# Reading an antibody interface on a SnoaL-like protein

The starting design is an antibody Fv whose VH and VL domains sit across a helix and neighbouring strands of the target, a SnoaL-like domain-containing protein from Gammaproteobacteria. Every structure and binding outcome described here is computed, not measured.

Target: MLNVLFDNYIEAVIEKSPSKLASLFCDDGILKLPFRTGRPIIEGNSNILEHYLASFGQAPLVFVSIEDVEIYDTADCDTFIIEYRLNGKTLPEKRGFYCLYINVFKVKNGKIKELHDYEDVLNRELILLNN

Starting design: VH: QVQLQQSGPELVKPGASVKISCKASGYTYTNKYVSWVKQRPGEGPEWIGRIHLDEGDTSSTGKFKDKATLTADKSSNTAYIHLSSLTSEDSAVYFCARDHYNKGLDYWGQGTTLTVSS VL: DIQMTQSPASLSASVGEAVTITCRLSENVGKFLAWYQQKQGKSPQLLVYRASFLEEGVPSRFSGSGSGTQFSLKINSLQPEDFGTYYCQHYKSGPYTFGGGTKLEIK

Modelled complex:
Amino acid sequence: MLNVLFDNYIEAVIEKSPSKLASLFCDDGILKLPFRTGRPIIEGNSNILEHYLASFGQAPLVFVSIEDVEIYDTADCDTFIIEYRLNGKTLPEKRGFYCLYINVFKVKNGKIKELHDYEDVLNRELILLNN
Amino acid sequence: QVQLQQSGPELVKPGASVKISCKASGYTYTNKYVSWVKQRPGEGPEWIGRIHLDEGDTSSTGKFKDKATLTADKSSNTAYIHLSSLTSEDSAVYFCARDHYNKGLDYWGQGTTLTVSS
Amino acid sequence: DIQMTQSPASLSASVGEAVTITCRLSENVGKFLAWYQQKQGKSPQLLVYRASFLEEGVPSRFSGSGSGTQFSLKINSLQPEDFGTYYCQHYKSGPYTFGGGTKLEIK
Repeated sequence: MLNVLFDNYIEAVIEKSPSKLASLFCDDGILKLPFRTGRPIIEGNSNILEHYLASFGQAPLVFVSIEDVEIYDTADCDTFIIEYRLNGKTLPEKRGFYCLYINVFKVKNGKIKELHDYEDVLNRELILLNN
Repeated sequence: QVQLQQSGPELVKPGASVKISCKASGYTYTNKYVSWVKQRPGEGPEWIGRIHLDEGDTSSTGKFKDKATLTADKSSNTAYIHLSSLTSEDSAVYFCARDHYNKGLDYWGQGTTLTVSS
Repeated sequence: DIQMTQSPASLSASVGEAVTITCRLSENVGKFLAWYQQKQGKSPQLLVYRASFLEEGVPSRFSGSGSGTQFSLKINSLQPEDFGTYYCQHYKSGPYTFGGGTKLEIK
């Protein structure tokens, strides 16, 4: 069950598809970005969709693949921690880059009830500035 | 629904080159890698390398560095392996397979038999 | 390259028996180990991924276990269709390698 949800999540990320990403959340889902400025907490599926529309909109990047995936169960049977490396390329120069992630997923009925997205913010900003 | 269709058998002379194709369908964005595997009669499989169907990025073993070149055609969703300077040791079945980050090689092509004969 | 030692190289067993195949690796691959079944003249087919998860359609008589450098595939209550050759393979990082295989034959 978690493997299918995570596979769909990563597919939506690599595709840069806000609607696919948002559809993986419960209607009352919660997205937290603890390492972003202001530590945003985004509540509700429509607000999560708007967040992803802004995030993926005009970034001059393509995502290619993931690797180094580790999946950790927790004492709470509905909470999982996933580490992964997301590989991509800058546009237009096609320069390779990667970002590291730790995601905490709280799952309900096969959907994301709550996601804490711990992103390598400094590296992401440096990649974007060099374009 | 993932399908990998390989080109037909090849009979070639020593010293020649050959290009084997693997047309992929049903792939998702997360699973755009294709691996190539060599298997000689009576032996186990041997991983050659993999290629990303859209971006062309490759990874391979050093053993095949000068023997095999992996390419891909994004518009036809097809991976290729080019084998050069063929010898009898290159006679084998060559498989392509979907290279999935979580499942490994979960869907395989039917195999392409290469026979190198004088 | 990560060296993989698969045991036994061949095994004879009767329908209804249980067998265990092992795979030892020279390096820690965590859980990134797969098991394949290959019938003569056919492509390998994925049985187990991430050491212990069954691929869709694989009967529950198959089970995988282990992590790090030691892994096992167990087949309970062998059926006629289970005879063939079995391979372990790591996919932690390139280059990937396969075990030498275990040929499972009818006794």

Residues are numbered sequentially along each chain, not by an antibody scheme. Binder residues are marked VH or VL; unmarked residues belong to the target.

VH Thr28, VH Tyr29 and VH Thr30 lie along the helix at Ile10, Glu11, Ile14 and Glu15. VH Tyr101 nestles among Phe6, Asp7, Ile66 and Val69 and hydrogen-bonds to Asp7. VH His52 bonds to the Val64 backbone, VH Glu55 and VH Asp57 pair with Lys89, and VL Phe32 and VL Arg50 meet Val69.

Each round changes the parent, meaning the best design so far, and is compared with it.

## Round 1

Q: What happens with arginine in place of VH Tyr29, aspartate in place of VH Glu55 and phenylalanine in place of VH Tyr101?

A: The set is predicted to be very harmful, and the parent stays. The old residues touched the helix, Lys89 and the Phe6 patch, respectively. The variant settles into no reliable pose, so its contacts cannot reveal which change matters.

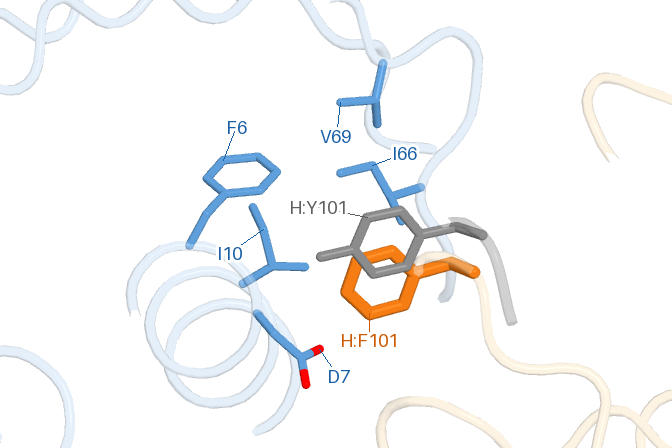
Phenylalanine in place of VH Tyr101 near Phe6, Asp7, Ile66 and Val69, with the old side chain gray, the new one orange and the target blue. Here and below, any dashes link polar atoms that lie close in one sampled model; the text counts only contacts that most of the models share.

## Round 2

Q: What does leucine in place of VH Asn102, in CDR-H3, do?

A: Computed binding goes up sharply, and this becomes the parent. Asparagine only grazed Asn3, whereas leucine rests against it, probably offering a better surface to bury. The pose also shifts: VH Thr30 gains hydrogen bonds to Glu11 and VH Asn31 reaches Ser65, while some CDR-H1 packing against the helix is lost.

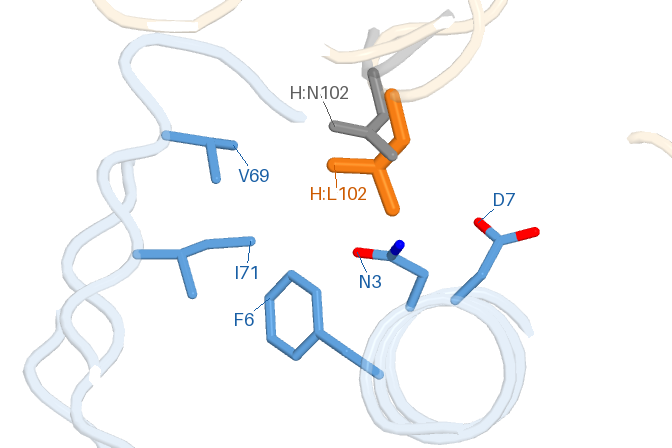
Leucine in place of VH Asn102, with Asn3, Phe6, Asp7, Val69 and Ile71.

## Round 3

Q: How about asparagine in place of VH Thr30, with phenylalanine in place of both VH Tyr101 and VH Leu102?

A: These are predicted to destabilize the complex greatly and are dropped. VH Asn30 hydrogen-bonds to Asp7 instead of Glu11, and VH Phe102 touches Ile71 as well as Asn3. VH Phe101 keeps the tyrosine's packing but has no hydroxyl for Asp7, a plausible but unisolated cost.

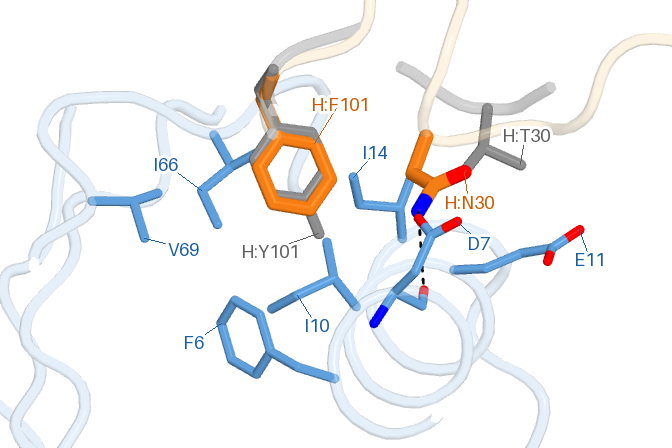
Phenylalanine in place of VH Tyr101 and asparagine in place of VH Thr30, with Phe6, Asp7, Ile10 and Glu11.

## Round 4

Q: What follows from serine in place of VH Tyr29, histidine in place of VL Phe32 and tyrosine in place of VL Arg50?

A: The trio is predicted to be beneficial and is carried forward. VH Ser29 hydrogen-bonds to Glu15, where tyrosine had only brushed Glu11. VL His32 turns a nonpolar contact with Val69 into a bond to its backbone. VL Tyr50 gives up arginine's bond to Asn3 but bonds to Glu70 and the Ile71 backbone. Exposed backbone here seems to welcome polar rings, though the changes share the credit. Meanwhile, VH Thr30 switches its bonding from Glu11 to Asp7.

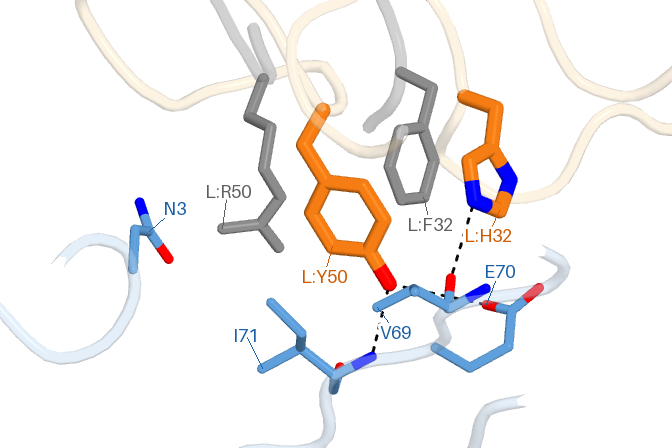
Tyrosine in place of VL Arg50 and histidine in place of VL Phe32, with Asn3, Val69, Glu70 and Ile71.

## Round 5

Q: And glycine in place of VH Asn31, with asparagine in place of VL Gly30?

A: Computed binding goes up, making this the new parent. VL Asn30 supplies an amide that hydrogen-bonds to Glu70, where glycine had no lasting contact. VH Gly31 gives up only a faint touch on Asp7 and may let its loop settle, since VH Ser29 now meets Ile14. Either change could be responsible.

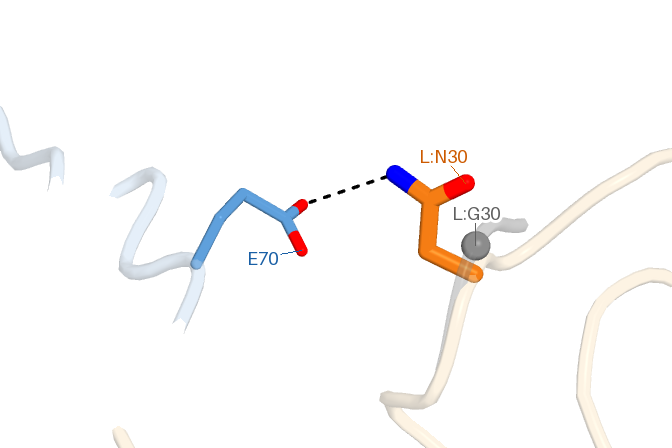
Asparagine in place of VL Gly30, with Glu70.

## Round 6

Q: What does alanine in place of VH Ser29, in CDR-H1, do?

A: It is predicted to be neutral, so the parent stays. Alanine loses the hydrogen bonds to Glu15 and the Glu11 backbone but still lies against Ile14 and Glu15. Those bonds apparently add little, perhaps because water can replace them.

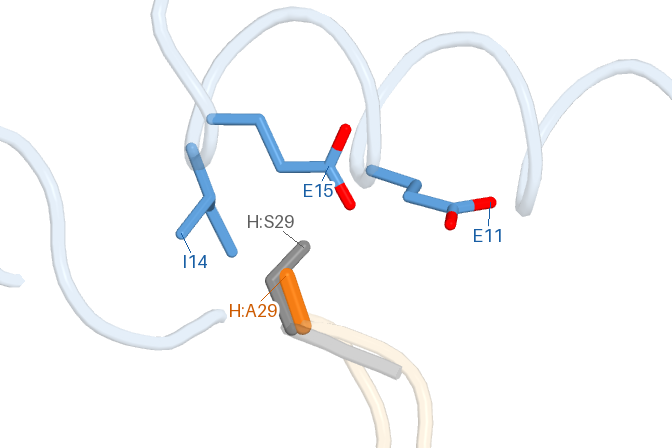
Alanine in place of VH Ser29, with Glu11, Ile14 and Glu15.

## Round 7

Q: What if alanine in place of VH Ser29 comes with arginine in place of VH His100?

A: The pair is predicted to be deleterious and is set aside. VH Arg100 turns histidine's hydrogen bond with Asp7 into a salt bridge, but VH Ala29 loses steady contact with the helix. Since alanine alone was tolerated, the longer arginine may be displacing CDR-H1.

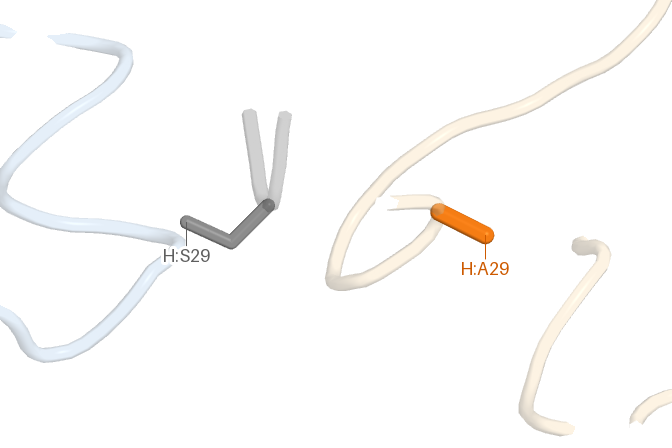
Alanine in place of VH Ser29, with the old binder laid onto the new pose and no target residue close enough to draw.

## Round 8

Q: How does glutamine in place of both VH Ser29 and VH Thr30 fare, with leucine in place of VL Tyr49?

A: Computed binding goes down, and the parent stays. VH Gln29 keeps serine's packing without its hydrogen bonds, while VH Gln30 holds Asp7 but leaves Ile10. In the framework, VL Leu49 cannot make tyrosine's bond to Asn3. Given round 6, the latter two losses are the likelier causes.

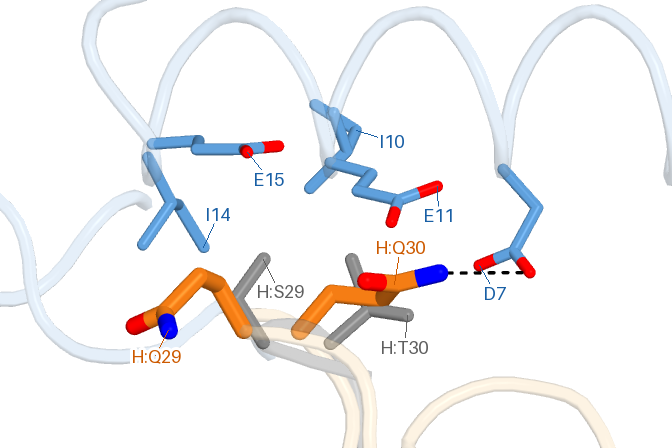
Glutamine in place of VH Thr30 and VH Ser29, with Asp7, Ile10, Glu11, Ile14 and Glu15.

## Round 9

Q: What about isoleucine in place of VL Phe53, in CDR-L2?

A: The change is predicted to be harmless but brings no gain, so it is not kept. The ring leaned on Asn3, which isoleucine hardly reaches, suggesting that this contact carries little weight.

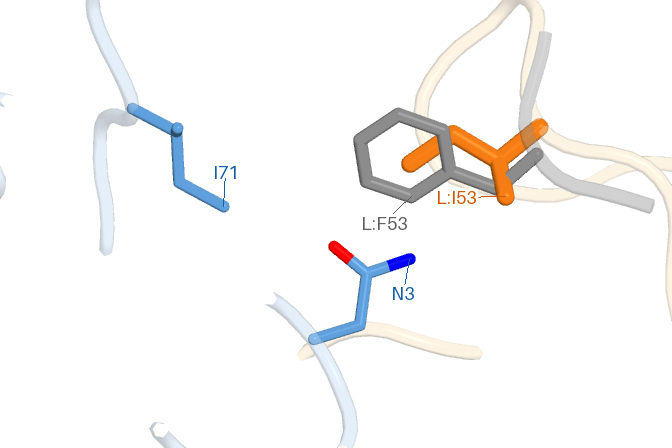
Isoleucine in place of VL Phe53, with Asn3 and Ile71.

## Round 10

Q: What comes of asparagine in place of VH Ser29?

A: Computed binding stays about level, and serine remains. Asparagine abandons Glu15, hydrogen-bonds to Glu11 and still touches Ile14. VH Thr30 gains a backbone bond to Glu11 as VH Thr28 loses contact with it. The two arrangements seem interchangeable.

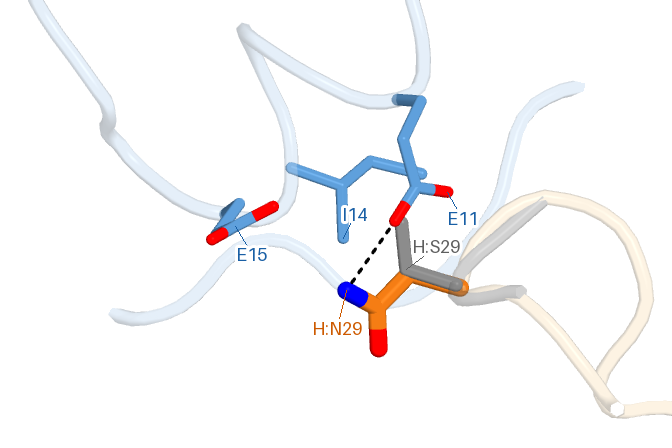
Asparagine in place of VH Ser29, with Glu11, Ile14 and Glu15.

## Round 11

Q: What happens with arginine in place of VH Thr28, lysine in place of VH Thr30 and asparagine in place of VH Tyr101?

A: The combination is predicted to be strongly deleterious and is discarded. VH Lys30 forms a salt bridge with Glu11 but loses Asp7 and Ile10. VH Arg28 leaves Glu11 and approaches Lys20, a like charge. VH Asn101 retains only Ile66 of the tyrosine's partners, probably leaving that greasy patch underfilled.

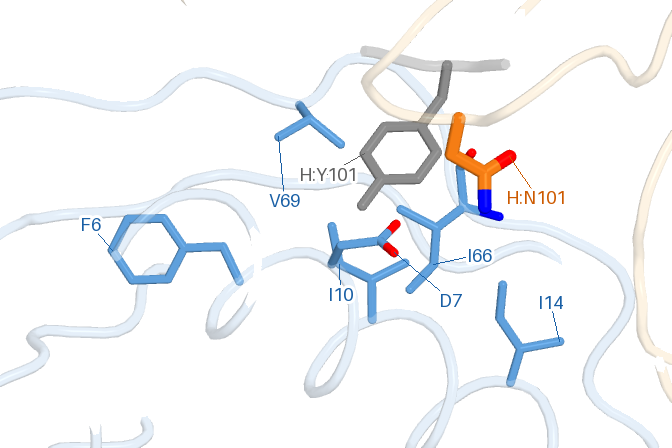
Asparagine in place of VH Tyr101, with Phe6, Asp7, Ile66 and Val69.

## Round 12

Q: And serine in place of VH His100, with arginine in place of VL Tyr50?

A: Together they are predicted to destabilize the complex, so the parent stands. VH Ser100 appears too short to keep the bond to Asp7. VL Arg50 still touches Ile71 but loses the bonds to its backbone and to Glu70. VL Tyr49 and VL Phe53 also let go of Asn3.

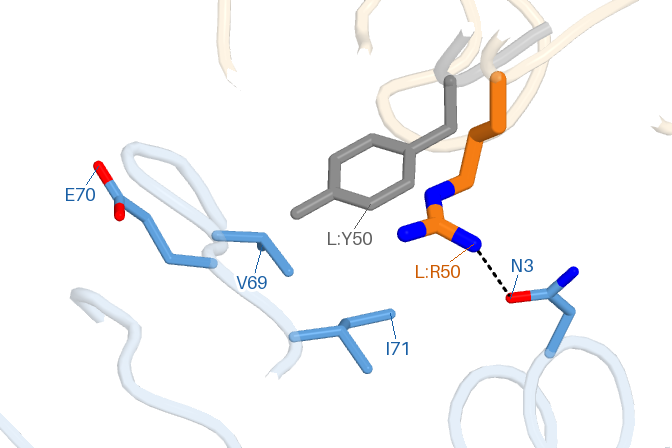
Arginine in place of VL Tyr50, with Asn3, Val69, Glu70 and Ile71.

## Round 13

Q: What about tyrosine in place of VH His52 and leucine in place of VH Tyr101?

A: Computed binding falls steeply, and neither is kept. The binder takes a different pose. VH Tyr52 touches Val62 instead of bonding to the Val64 backbone, and VH Leu101 leaves the Phe6 patch for Ile14, Phe63, Val64 and Ser65. Either original residue may have held the binder in register.

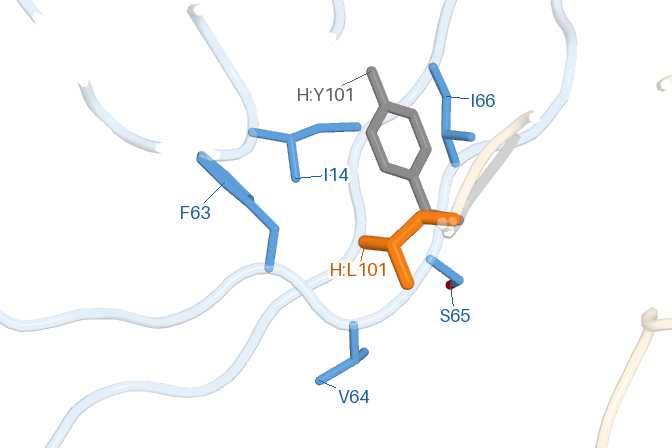
Leucine in place of VH Tyr101, with the old binder laid onto the new pose near Ile14, Phe63, Val64, Ser65 and Ile66.

## Round 14

Q: What follows from leucine in place of VH Thr28, phenylalanine in place of VH Tyr101 and histidine in place of VL Tyr50?

A: These are predicted to be very harmful, and the parent stays. VH Leu28 loses Glu11, VH Phe101 loses Asp7, and VL His50 touches Ile71 without tyrosine's hydrogen bonds. VH Tyr27 picks up Glu11 and Glu15 as VH Ser29 slips away, but this apparently cannot offset the missing hydroxyls and other losses.

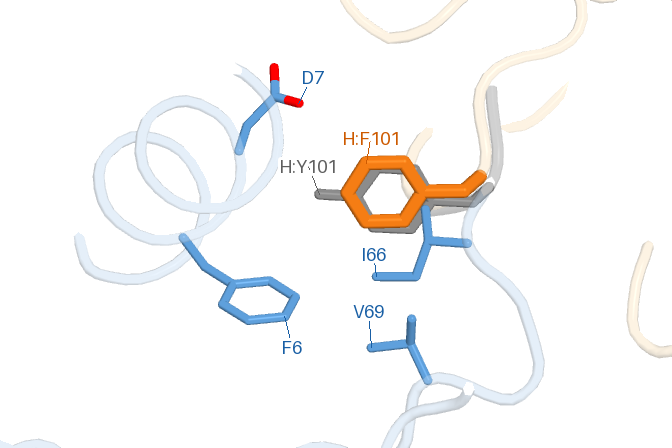
Phenylalanine in place of VH Tyr101, with Phe6, Asp7, Ile66 and Val69.

## Round 15

Q: How do aspartate in place of VH Glu55, phenylalanine in place of VL His32 and arginine in place of VL Tyr50 fare?

A: Computed binding goes down, and the changes are dropped. The shorter VH Asp55 loses the Lys89 salt bridge, and nearby VH His52 releases Val64. VL Phe32 touches Val69 without bonding to it, while VL Arg50 trades bonds with Glu70 and Ile71 for one with Asn3. Weaker anchoring along both strands is a likely explanation.

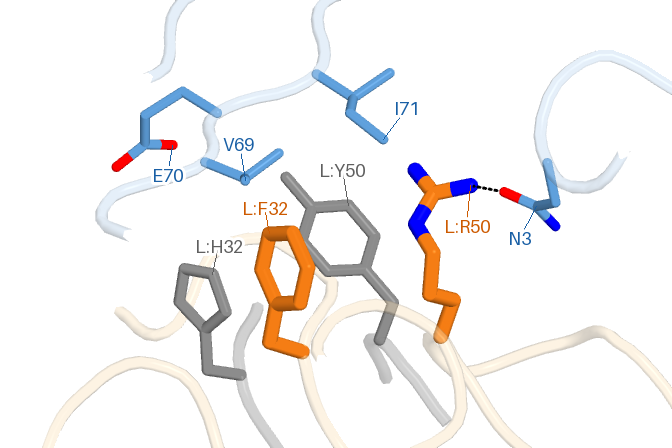
Arginine in place of VL Tyr50 and phenylalanine in place of VL His32, with Asn3, Val69, Glu70 and Ile71.

## What this target wants

The best design comes from round 5 and has a confidently modelled interface, with predicted binding far above the start. It carries VH Ser29, VH Gly31, VH Leu102, VL Asn30, VL His32 and VL Tyr50.

Final design: VH: QVQLQQSGPELVKPGASVKISCKASGYTSTGKYVSWVKQRPGEGPEWIGRIHLDEGDTSSTGKFKDKATLTADKSSNTAYIHLSSLTSEDSAVYFCARDHYLKGLDYWGQGTTLTVSS VL: DIQMTQSPASLSASVGEAVTITCRLSENVNKHLAWYQQKQGKSPQLLVYYASFLEEGVPSRFSGSGSGTQFSLKINSLQPEDFGTYYCQHYKSGPYTFGGGTKLEIK

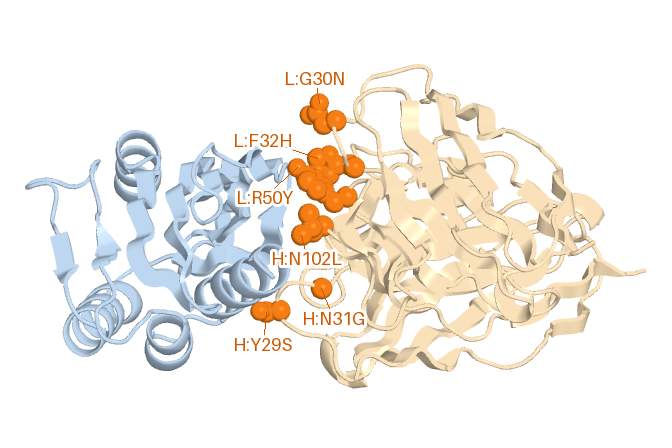
The final complex, with the target pale blue, the binder pale orange and side chains that differ from the start as orange spheres.

The predictions favor leucine at VH 102, against Asn3 and Ile71, the only gain traced to a single change. They also favor tyrosine at VH 101, its ring among Phe6, Ile66 and Val69 and its hydroxyl on Asp7. Every variant lacking it fares far worse, though each carries other changes. VH Thr30 and VH His100 add compact hydrogen-bonding partners for Asp7.

Along Val69, Glu70 and Ile71, the predictions favor neutral hydrogen-bonding side chains: VL Asn30, VL His32 and VL Tyr50, supported by a salt bridge from VL Lys92 to Glu70. VH His52 and the long, acidic VH Glu55 hold Val64 and Lys89. There is latitude at VH 29, which accepts serine, alanine or asparagine, and at VL 53, which accepts isoleucine.

The predictions argue against stripping these polar anchors or adding long positive side chains near the acidic helix, where variants with new salt bridges to Asp7 or Glu11 still lose computed binding.